Student: The target is a HAD hydrolase-like protein from Enterobacterales, with this sequence: MHCKALLFDLDGTLVTSLNFVEHSWTRWAEMHGLCALEVRNFLHGKPAISTLRHFLPQASEAELHHQFLALEEYEATHTEGIEALPGASTFLTRLNELEIPWGIVTSGSMKVAAARIRQTGLPLPPS

The starting design is a minibinder of 63 residues: MKVYELDLGDGLPDLVLFLPSSTSPEEVEEFARREVLRYFPDEVREADAVVDGNRVVVTVRRR

The predicted pose of the binder on its target:
């Protein structure tokens, strides 16, 4: 049986989050004495670890992992200003009322994605 | 709901799926294969997926 659940992208489809990603990396760049604009221009479309490796080429893998976890923790704990996009909550609520199965796909980490969903108060996929 | 981390490896970003709890492992694998191809259409020619607990181990073939 082919699955029939609807899948929605999170960032840019259900929630606003791009400003916070850029803010997190700007803060990180400034902490490391790096040009924030250069970091922001590089990060698009790349895993966070690749951006870290590019800008900290002398860092050990242990230090890169530490920096990755710190960024993840900051993003998971700083969700102010992340909002559901217009109509998203009402639409997902209606899908749940109609018992239409749906889910979410995103390219972030589980911790960050869960924090964003929780902050916006979006309905959850059905159980 | 259940949450699955798609472990892509091969230098690609990981994906996360939030799915209804009733979603079977076979359905999760189909979602994973489909979404990997959709997310990385220029990089991935083919994907295979195996559910392992709360993770999906994905094997990709590059273009």
């Amino acid at each position: 049986m082919h699955c029939k659940a609807l899948l929605f992208d999170l960032d840019g489809t259900l929630v606003t989050s791009l400003n916070f990603v850029e803010h997190s990396w700007t803060r990180w760049a400034e902490m490391h004495g790096l040009c924030a604009l250069e970091v922001r221009n590089f990060l698009h479309g790349k895993p966070a670890i690749s951006t870290l490796r590019h800008f900290l080429p002398q860092a050990s893998e242990a230090e890169l992992h530490h920096q990755f976890l710190a960024l993840e923790e900051y993003e998971a704990t700083h969700t102010e200003g992340i909002e559901a996009l217009p109509g998203a909550s009402t639409f997902l609520t209606r899908l749940n009322e109609l018992e239409i199965p749906w889910g979410i796909v995103t390219s972030g980490s589980m911790k960050v994605a869960a924090a964003r969903i929780r902050q916006t108060g979006l309905p959850l996929p059905p159980s | 709901m259940k949450v699955y981390e798609l472990d892509l490896g091969d230098g690609l970003p990981d994906l996360v799926l939030f799915l209804p709890s009733s979603t079977s492992p076979e359905e999760v694998e189909e979602f994973a294969r489909r979404e990997v191809l959709r997310y990385f259409p220029d990089e991935v020619r083919e994907a295979d997926a195996v559910v392992d607990g709360n993770r999906v181990v994905v094997t990709v073939r590059r273009r």

How does it sit on the target?

Tutor: The structures and binding effects we discuss are all predicted by computation, not measured in a laboratory. The binder's second strand runs alongside a target strand, with backbone hydrogen bonds from Val16 to target Thr106 and from Phe18 to target Ile104. Val3 and Glu5, on its first strand, rest against target Met110. From its first helix, Phe31 and Glu35 touch target Leu7, while Arg38 and Tyr39 reach target Asp9. This design is our first incumbent, the best so far, from which each mutant is made.

Student: How does the binder's Phe18 to His mutant compare with the incumbent in affinity?

Tutor: It is predicted to fall far short. Phe18 lies against target Ile104, Ala113 and Ile117. Histidine keeps the backbone hydrogen bond and the packing with Ile104 but loses the other two contacts. A more polar ring probably suits this hydrophobic patch poorly.

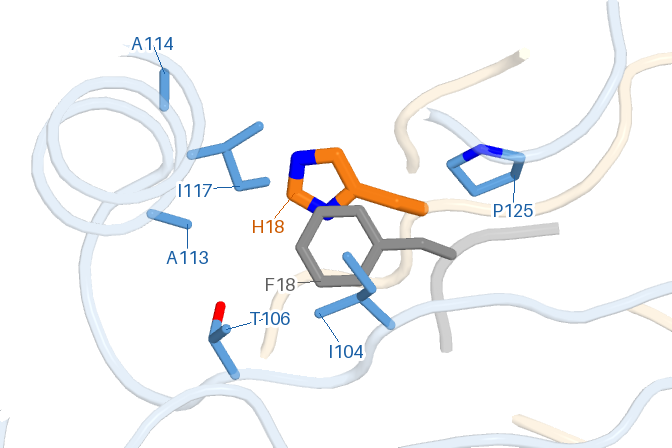
Binder Phe18 to His near target Ile104, Ala113 and Ile117, with the old side chain gray, the new one orange and target residues blue. The close-ups each come from a single predicted structure, whose polar contacts are dashed; only those that persist from model to model count as bonds in the text.

Student: Is Leu19 to Ile a neutral replacement as far as binding goes?

Tutor: Yes, it is predicted to be about neutral, so the incumbent stays. Leu19, on the second strand, only grazes target Leu7 and Pro125. Isoleucine does likewise and also brushes target Gly103, so one marginal hydrophobic contact stands in for another.

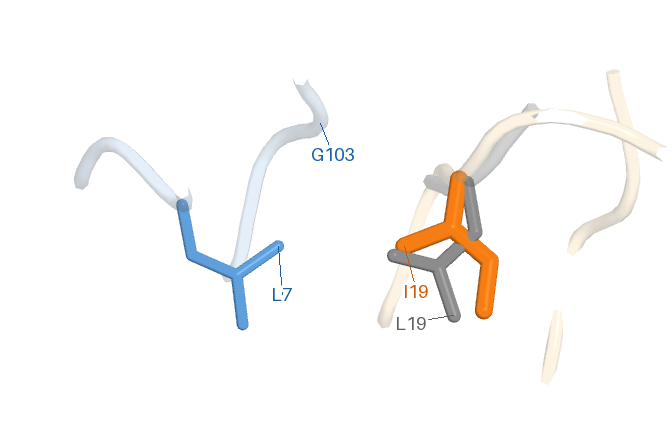
Binder Leu19 to Ile beside target Leu7 and Gly103.

Student: Would Leu12 to Phe disrupt binding?

Tutor: No, modelled binding looks undisturbed, though the replacement is not kept. Neither side chain at this loop position makes lasting contact with the target, so the added bulk seems to go unused. Binder Val16 loses its contact with target Ser109 at no evident cost.

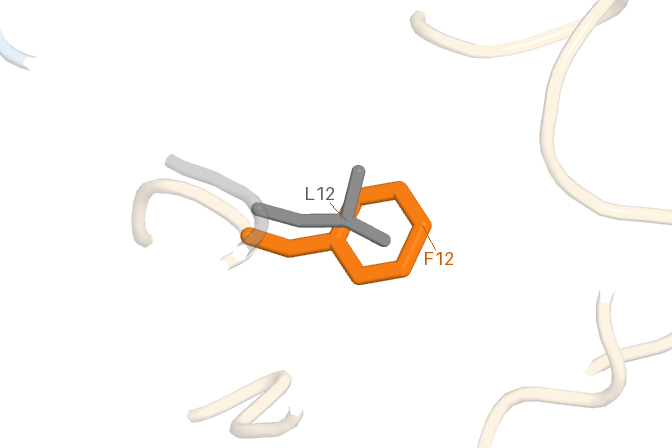
Binder Leu12 to Phe, with the old binder laid onto the new pose and no target residue near enough to draw.

Student: How does Pro13 to Arg together with Phe18 to Pro compare with the incumbent?

Tutor: Its predicted binding is far worse. Pro13 only skims target Pro47 from a loop, whereas Phe18 both pairs with and packs against target Ile104. The mutant cannot be placed reliably, so there are no new contacts to read. Proline lacks the backbone NH used in strand pairing, which makes position 18 the likelier culprit, but the two effects are not separated.

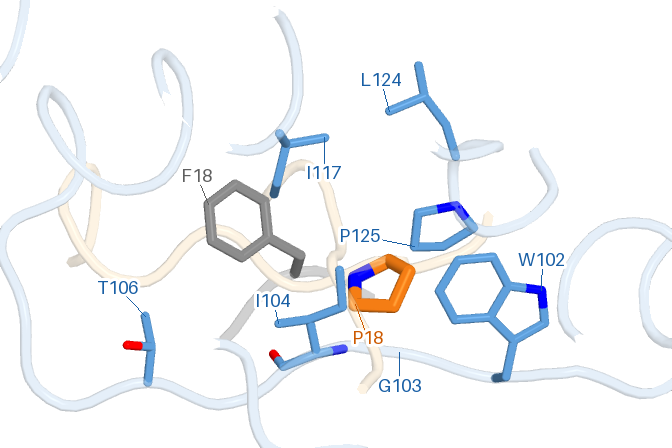
Binder Phe18 to Pro, laid onto the earlier design's pose, near target Ile104, Thr106 and Ile117.

Student: Is Pro20 to Tyr neutral for binding?

Tutor: Yes, roughly neutral in the prediction, and proline stays. In the loop after the second strand, Pro20 touches target Pro101, Trp102 and Pro126. Tyrosine keeps both proline contacts but gives up Trp102, so the larger ring appears to fit without adding anything.

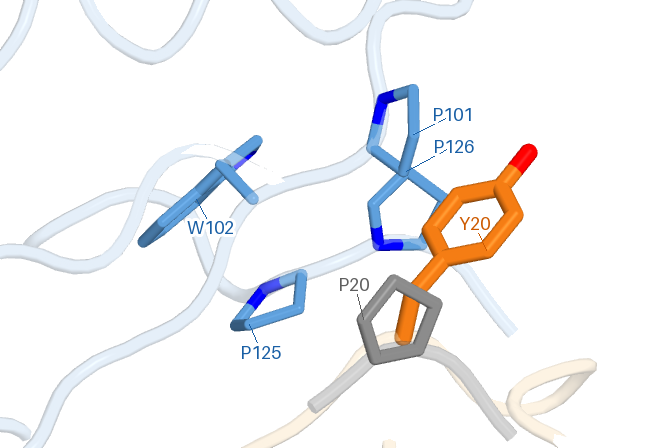
Binder Pro20 to Tyr among target Pro101, Trp102 and Pro126.

Student: Would Glu35 to Leu disrupt binding?

Tutor: Yes, predicted binding is severely disrupted. Glu35 lies against target Leu7 and Val105, near the like charge of target Asp9. Leucine keeps both contacts and removes the apparent repulsion, so the contacts do not explain the loss.

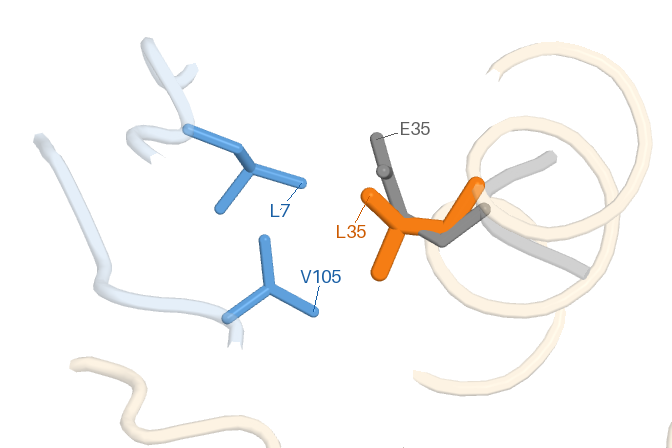
Binder Glu35 to Leu beside target Leu7 and Val105.

Student: How does Ser21 to Leu compare with the incumbent?

Tutor: Its computed affinity is a close match, and the incumbent stands. Ser21 makes a backbone hydrogen bond with target Pro126 and touches target Ser127. Leucine keeps only the Ser127 contact, which suggests that this loop's hydrogen bond contributes little.

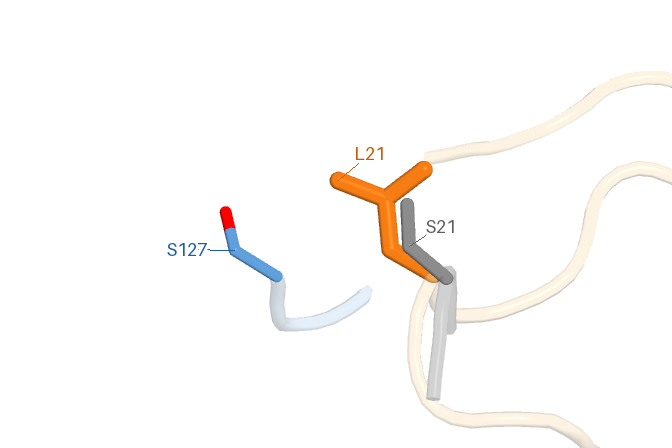
Binder Ser21 to Leu beside target Ser127.

Student: Is Glu27 to Ser with Glu35 to Phe a neutral change?

Tutor: No, it is predicted to be highly detrimental. Both positions are on the first helix, where Glu27 touches target Cys3 and Glu35 meets target Leu7 and Val105. The mutant has no dependable placement. The leucine result casts suspicion on losing Glu35, though either replacement could contribute.

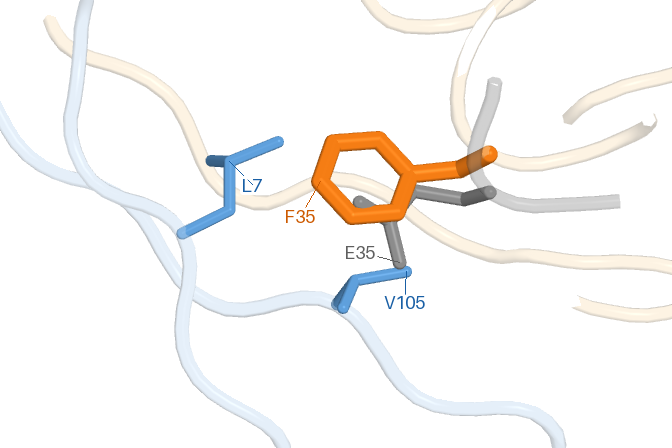
Binder Glu35 to Phe near target Leu7 and Val105.

Student: Would Glu5 to Phe with Phe18 to Met disrupt binding?

Tutor: No, the pair enhances predicted binding, and this mutant becomes the incumbent. Phe5 rests on target Met110, as the glutamate does, but offers it a nonpolar face. Met18 keeps the backbone bond and the packing with target Ile104 and Ile117, trading target Ala113 for Met110. Together they may enclose Met110 better, but neither can be credited alone.

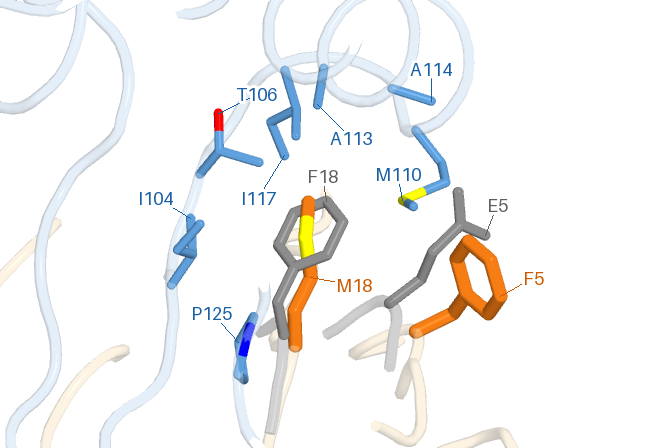
Binder Phe18 to Met and Glu5 to Phe around target Ile104, Met110 and Ile117.

Student: How does Asp14 to Pro compare with this new incumbent?

Tutor: It falls short in predicted affinity. Asp14, in the loop before the second strand, just grazes target Ser107. Proline gains a backbone hydrogen bond with target Gly108, but binder Pro13 leaves target Pro47, binder Met1 leaves target Leu124, and binder Glu35 sits near the charge of target Asp9 again. These shifts may outweigh the new bond.

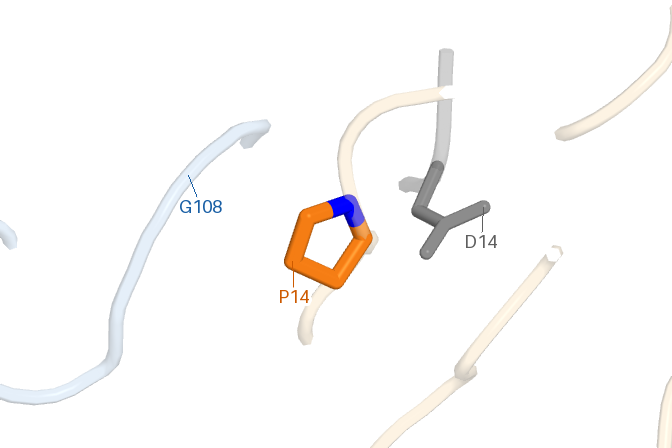
Binder Asp14 to Pro beside target Gly108.

Student: Is Glu35 to Lys neutral for binding?

Tutor: No, modelled binding is far worse. A positive charge might seem a good partner for target Asp9, yet where glutamate rests on target Leu7 and Val105, lysine gives no trustworthy complex. Perhaps Glu35 helps hold the binder's own Arg38, one helical turn away, but that is conjecture.

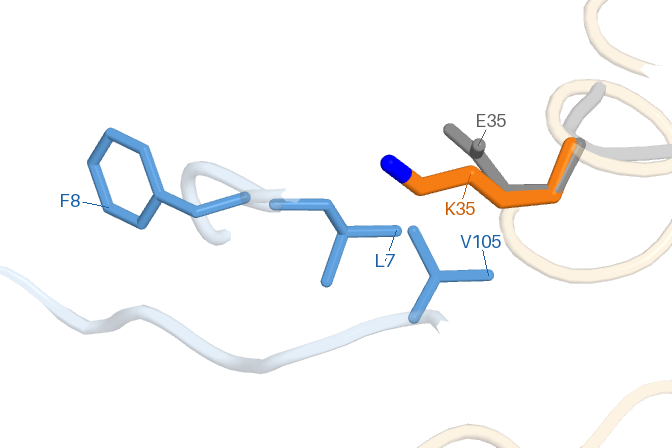
Binder Glu35 to Lys, laid onto the earlier design's pose, near target Leu7, Phe8 and Val105.

Student: Would Glu30 to Asp with Arg38 to Asn disrupt binding?

Tutor: Yes, a large loss is expected. Asp30 gains a salt bridge with target Lys4, where Glu30 has no lasting contact. Further along the helix, however, the short, neutral Asn38 loses arginine's salt bridge with target Asp9 and finds no other partner. That loss probably dominates, although it is not tested alone.

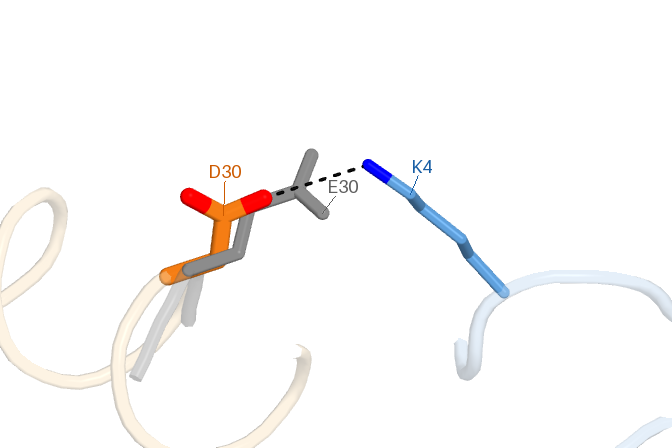
Binder Glu30 to Asp beside target Lys4.

Student: How does Pro20 to Trp with Glu27 to Thr measure up to the incumbent?

Tutor: It is predicted to fall far below it. In the incumbent, Pro20 sits by target Pro101 and Trp102, and Glu27 lightly brushes target His2 and Cys3. The mutant's position is too uncertain to give contacts. Tryptophan may be too bulky even where tyrosine fits, or Glu27 may matter more than its contacts suggest.

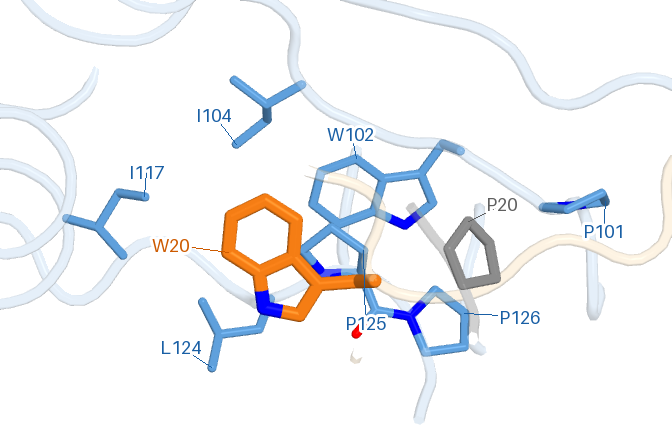
Binder Pro20 to Trp, laid onto the earlier design's pose, among target Pro101, Trp102 and Pro126.

Student: Is Leu12 to Pro a neutral replacement?

Tutor: No, it is beneficial in the prediction and is carried into the incumbent. Leu12 has no steady partner, whereas Pro12 lies against target Phe68. Binder Phe40 also picks up target Pro47, while binder Pro13 and Ser21 lose contacts. Since phenylalanine here makes little difference, the gain plausibly comes from proline shaping the loop, more than from hydrophobicity alone.

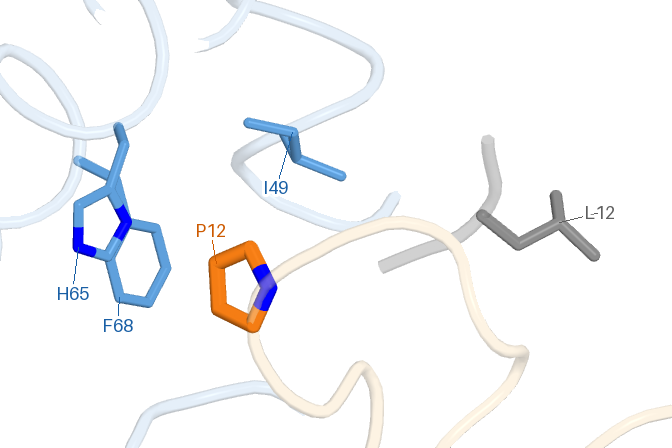
Binder Leu12 to Pro, with the old binder laid onto the new pose, near target Ile49, His65 and Phe68.

Student: Would Tyr39 to Leu disrupt binding?

Tutor: Yes, computed binding is badly disrupted. Tyr39 hydrogen-bonds to target Asp9 and lies against target Val105 and Ser107. Leucine, with neither hydroxyl nor ring, loses these and touches target Gly45 and Pro47 instead, which is apparently poor compensation.

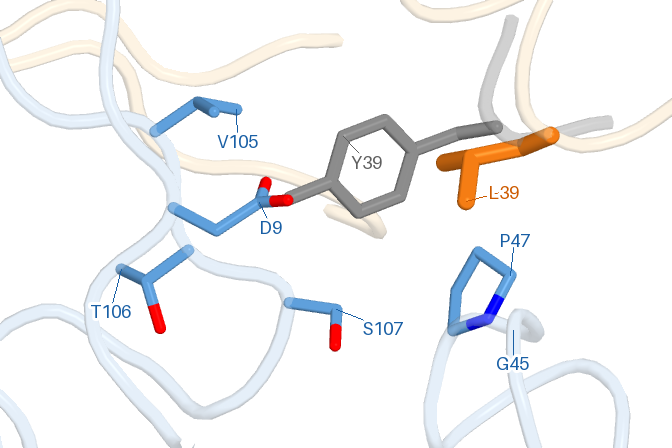
Binder Tyr39 to Leu among target Asp9, Gly45, Pro47, Val105 and Ser107.

Student: How does Asp14 to Pro compare with the present incumbent?

Tutor: This time it outperforms the incumbent in predicted affinity and takes its place. Both aspartate and proline now touch target Pro47, so the gains lie elsewhere: binder Pro12 reaches target Ile49, binder Pro41 meets target Gly45, and binder Asp42 forms a salt bridge with target Lys46. Only Pro12 distinguishes this background from the earlier one, which suggests that it sets a loop shape that Pro14 can reinforce.

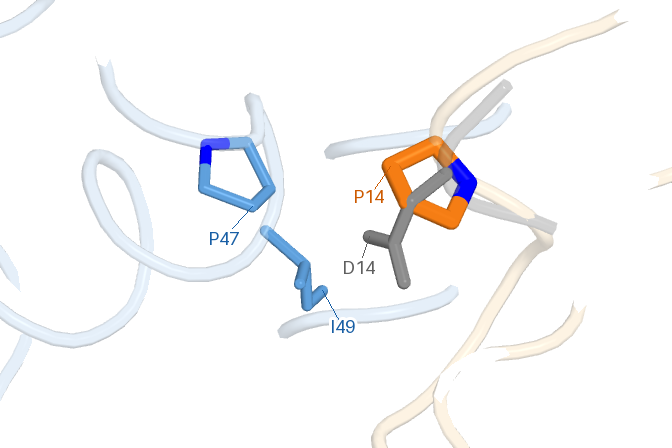
Binder Asp14 to Pro near target Pro47 and Ile49.

Student: Is Met18 to Val neutral as far as binding goes?

Tutor: Yes, it is modelled as about neutral, and methionine stays. Valine keeps the backbone bond to target Ile104 and the contact with target Met110, exchanging packing against target Ile104 and Ile117 for Pro125. Being nonpolar and well suited to strands may make up for its shorter reach.

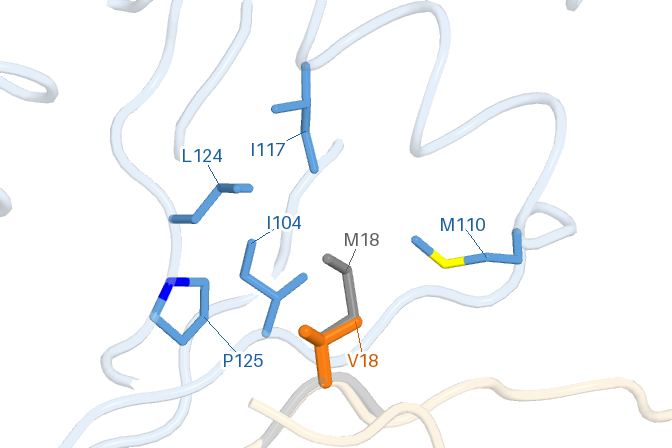
Binder Met18 to Val among target Ile104, Met110, Ile117 and Pro125.

Student: Would Leu15 to Phe with Glu35 to Leu disrupt binding?

Tutor: Yes, predicted binding weakens. On the second strand, Phe15 keeps leucine's contact with target Ser107 and adds target Val105. Leu35 retains Val105 but loses target Leu7, and binder Arg38 and Tyr39 both lose their bonds to target Asp9. The salt bridge from binder Glu30 to target Lys4 goes too. This fits a supporting role for Glu35, though Phe15 could also be displacing the helix.

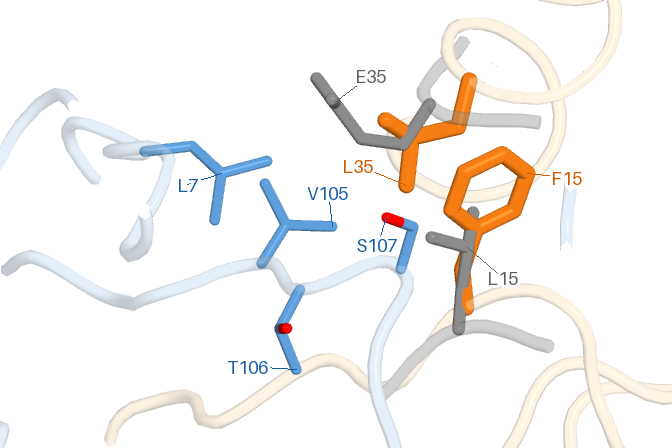
Binder Leu15 to Phe and Glu35 to Leu near target Leu7, Val105 and Ser107.

Student: Which design is best overall?

Tutor: The one carrying Glu5 to Phe, Leu12 to Pro, Asp14 to Pro and Phe18 to Met. It is predicted to bind far better than the starting design, with a confidently modelled interface. Its sequence is: MKVYFLDLGDGPPPLVLMLPSSTSPEEVEEFARREVLRYFPDEVREADAVVDGNRVVVTVRRR

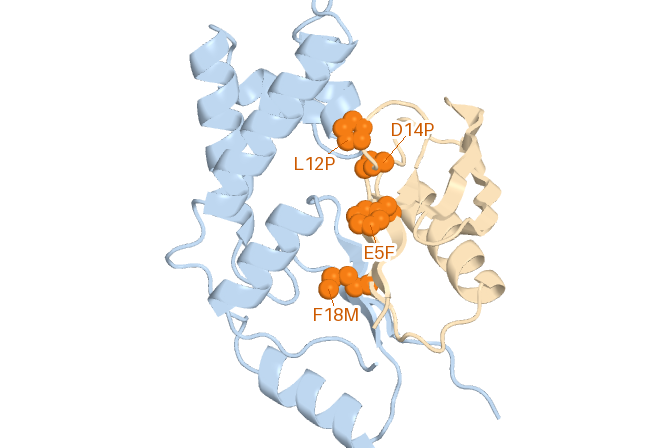
The whole final complex, with the target pale blue, the binder pale orange and the side chains that differ from the start as orange spheres.

Student: So what does this target want from a binder?

Tutor: The predictions favor a strand that pairs with target Ile104 and Thr106 through binder positions 18 and 16. Position 18 does best with a nonpolar side chain, such as methionine or valine, joining Val3 and Phe5 around target Met110. On the helix, they favor Arg38 and Tyr39 as partners for target Asp9, with glutamate kept at 35 despite the nearby like charge. In the loop, they favor proline at 12, against target Ile49 and Phe68, and proline at 14 only once Pro12 is present.

Binder positions 19 and 21 tolerate the replacements tried, as does 20 with tyrosine, but offer no predicted gain. The predictions argue against histidine and probably proline at 18, hydrophobic or positive replacements at 35, and giving up the bonds to target Asp9, even for new contacts elsewhere.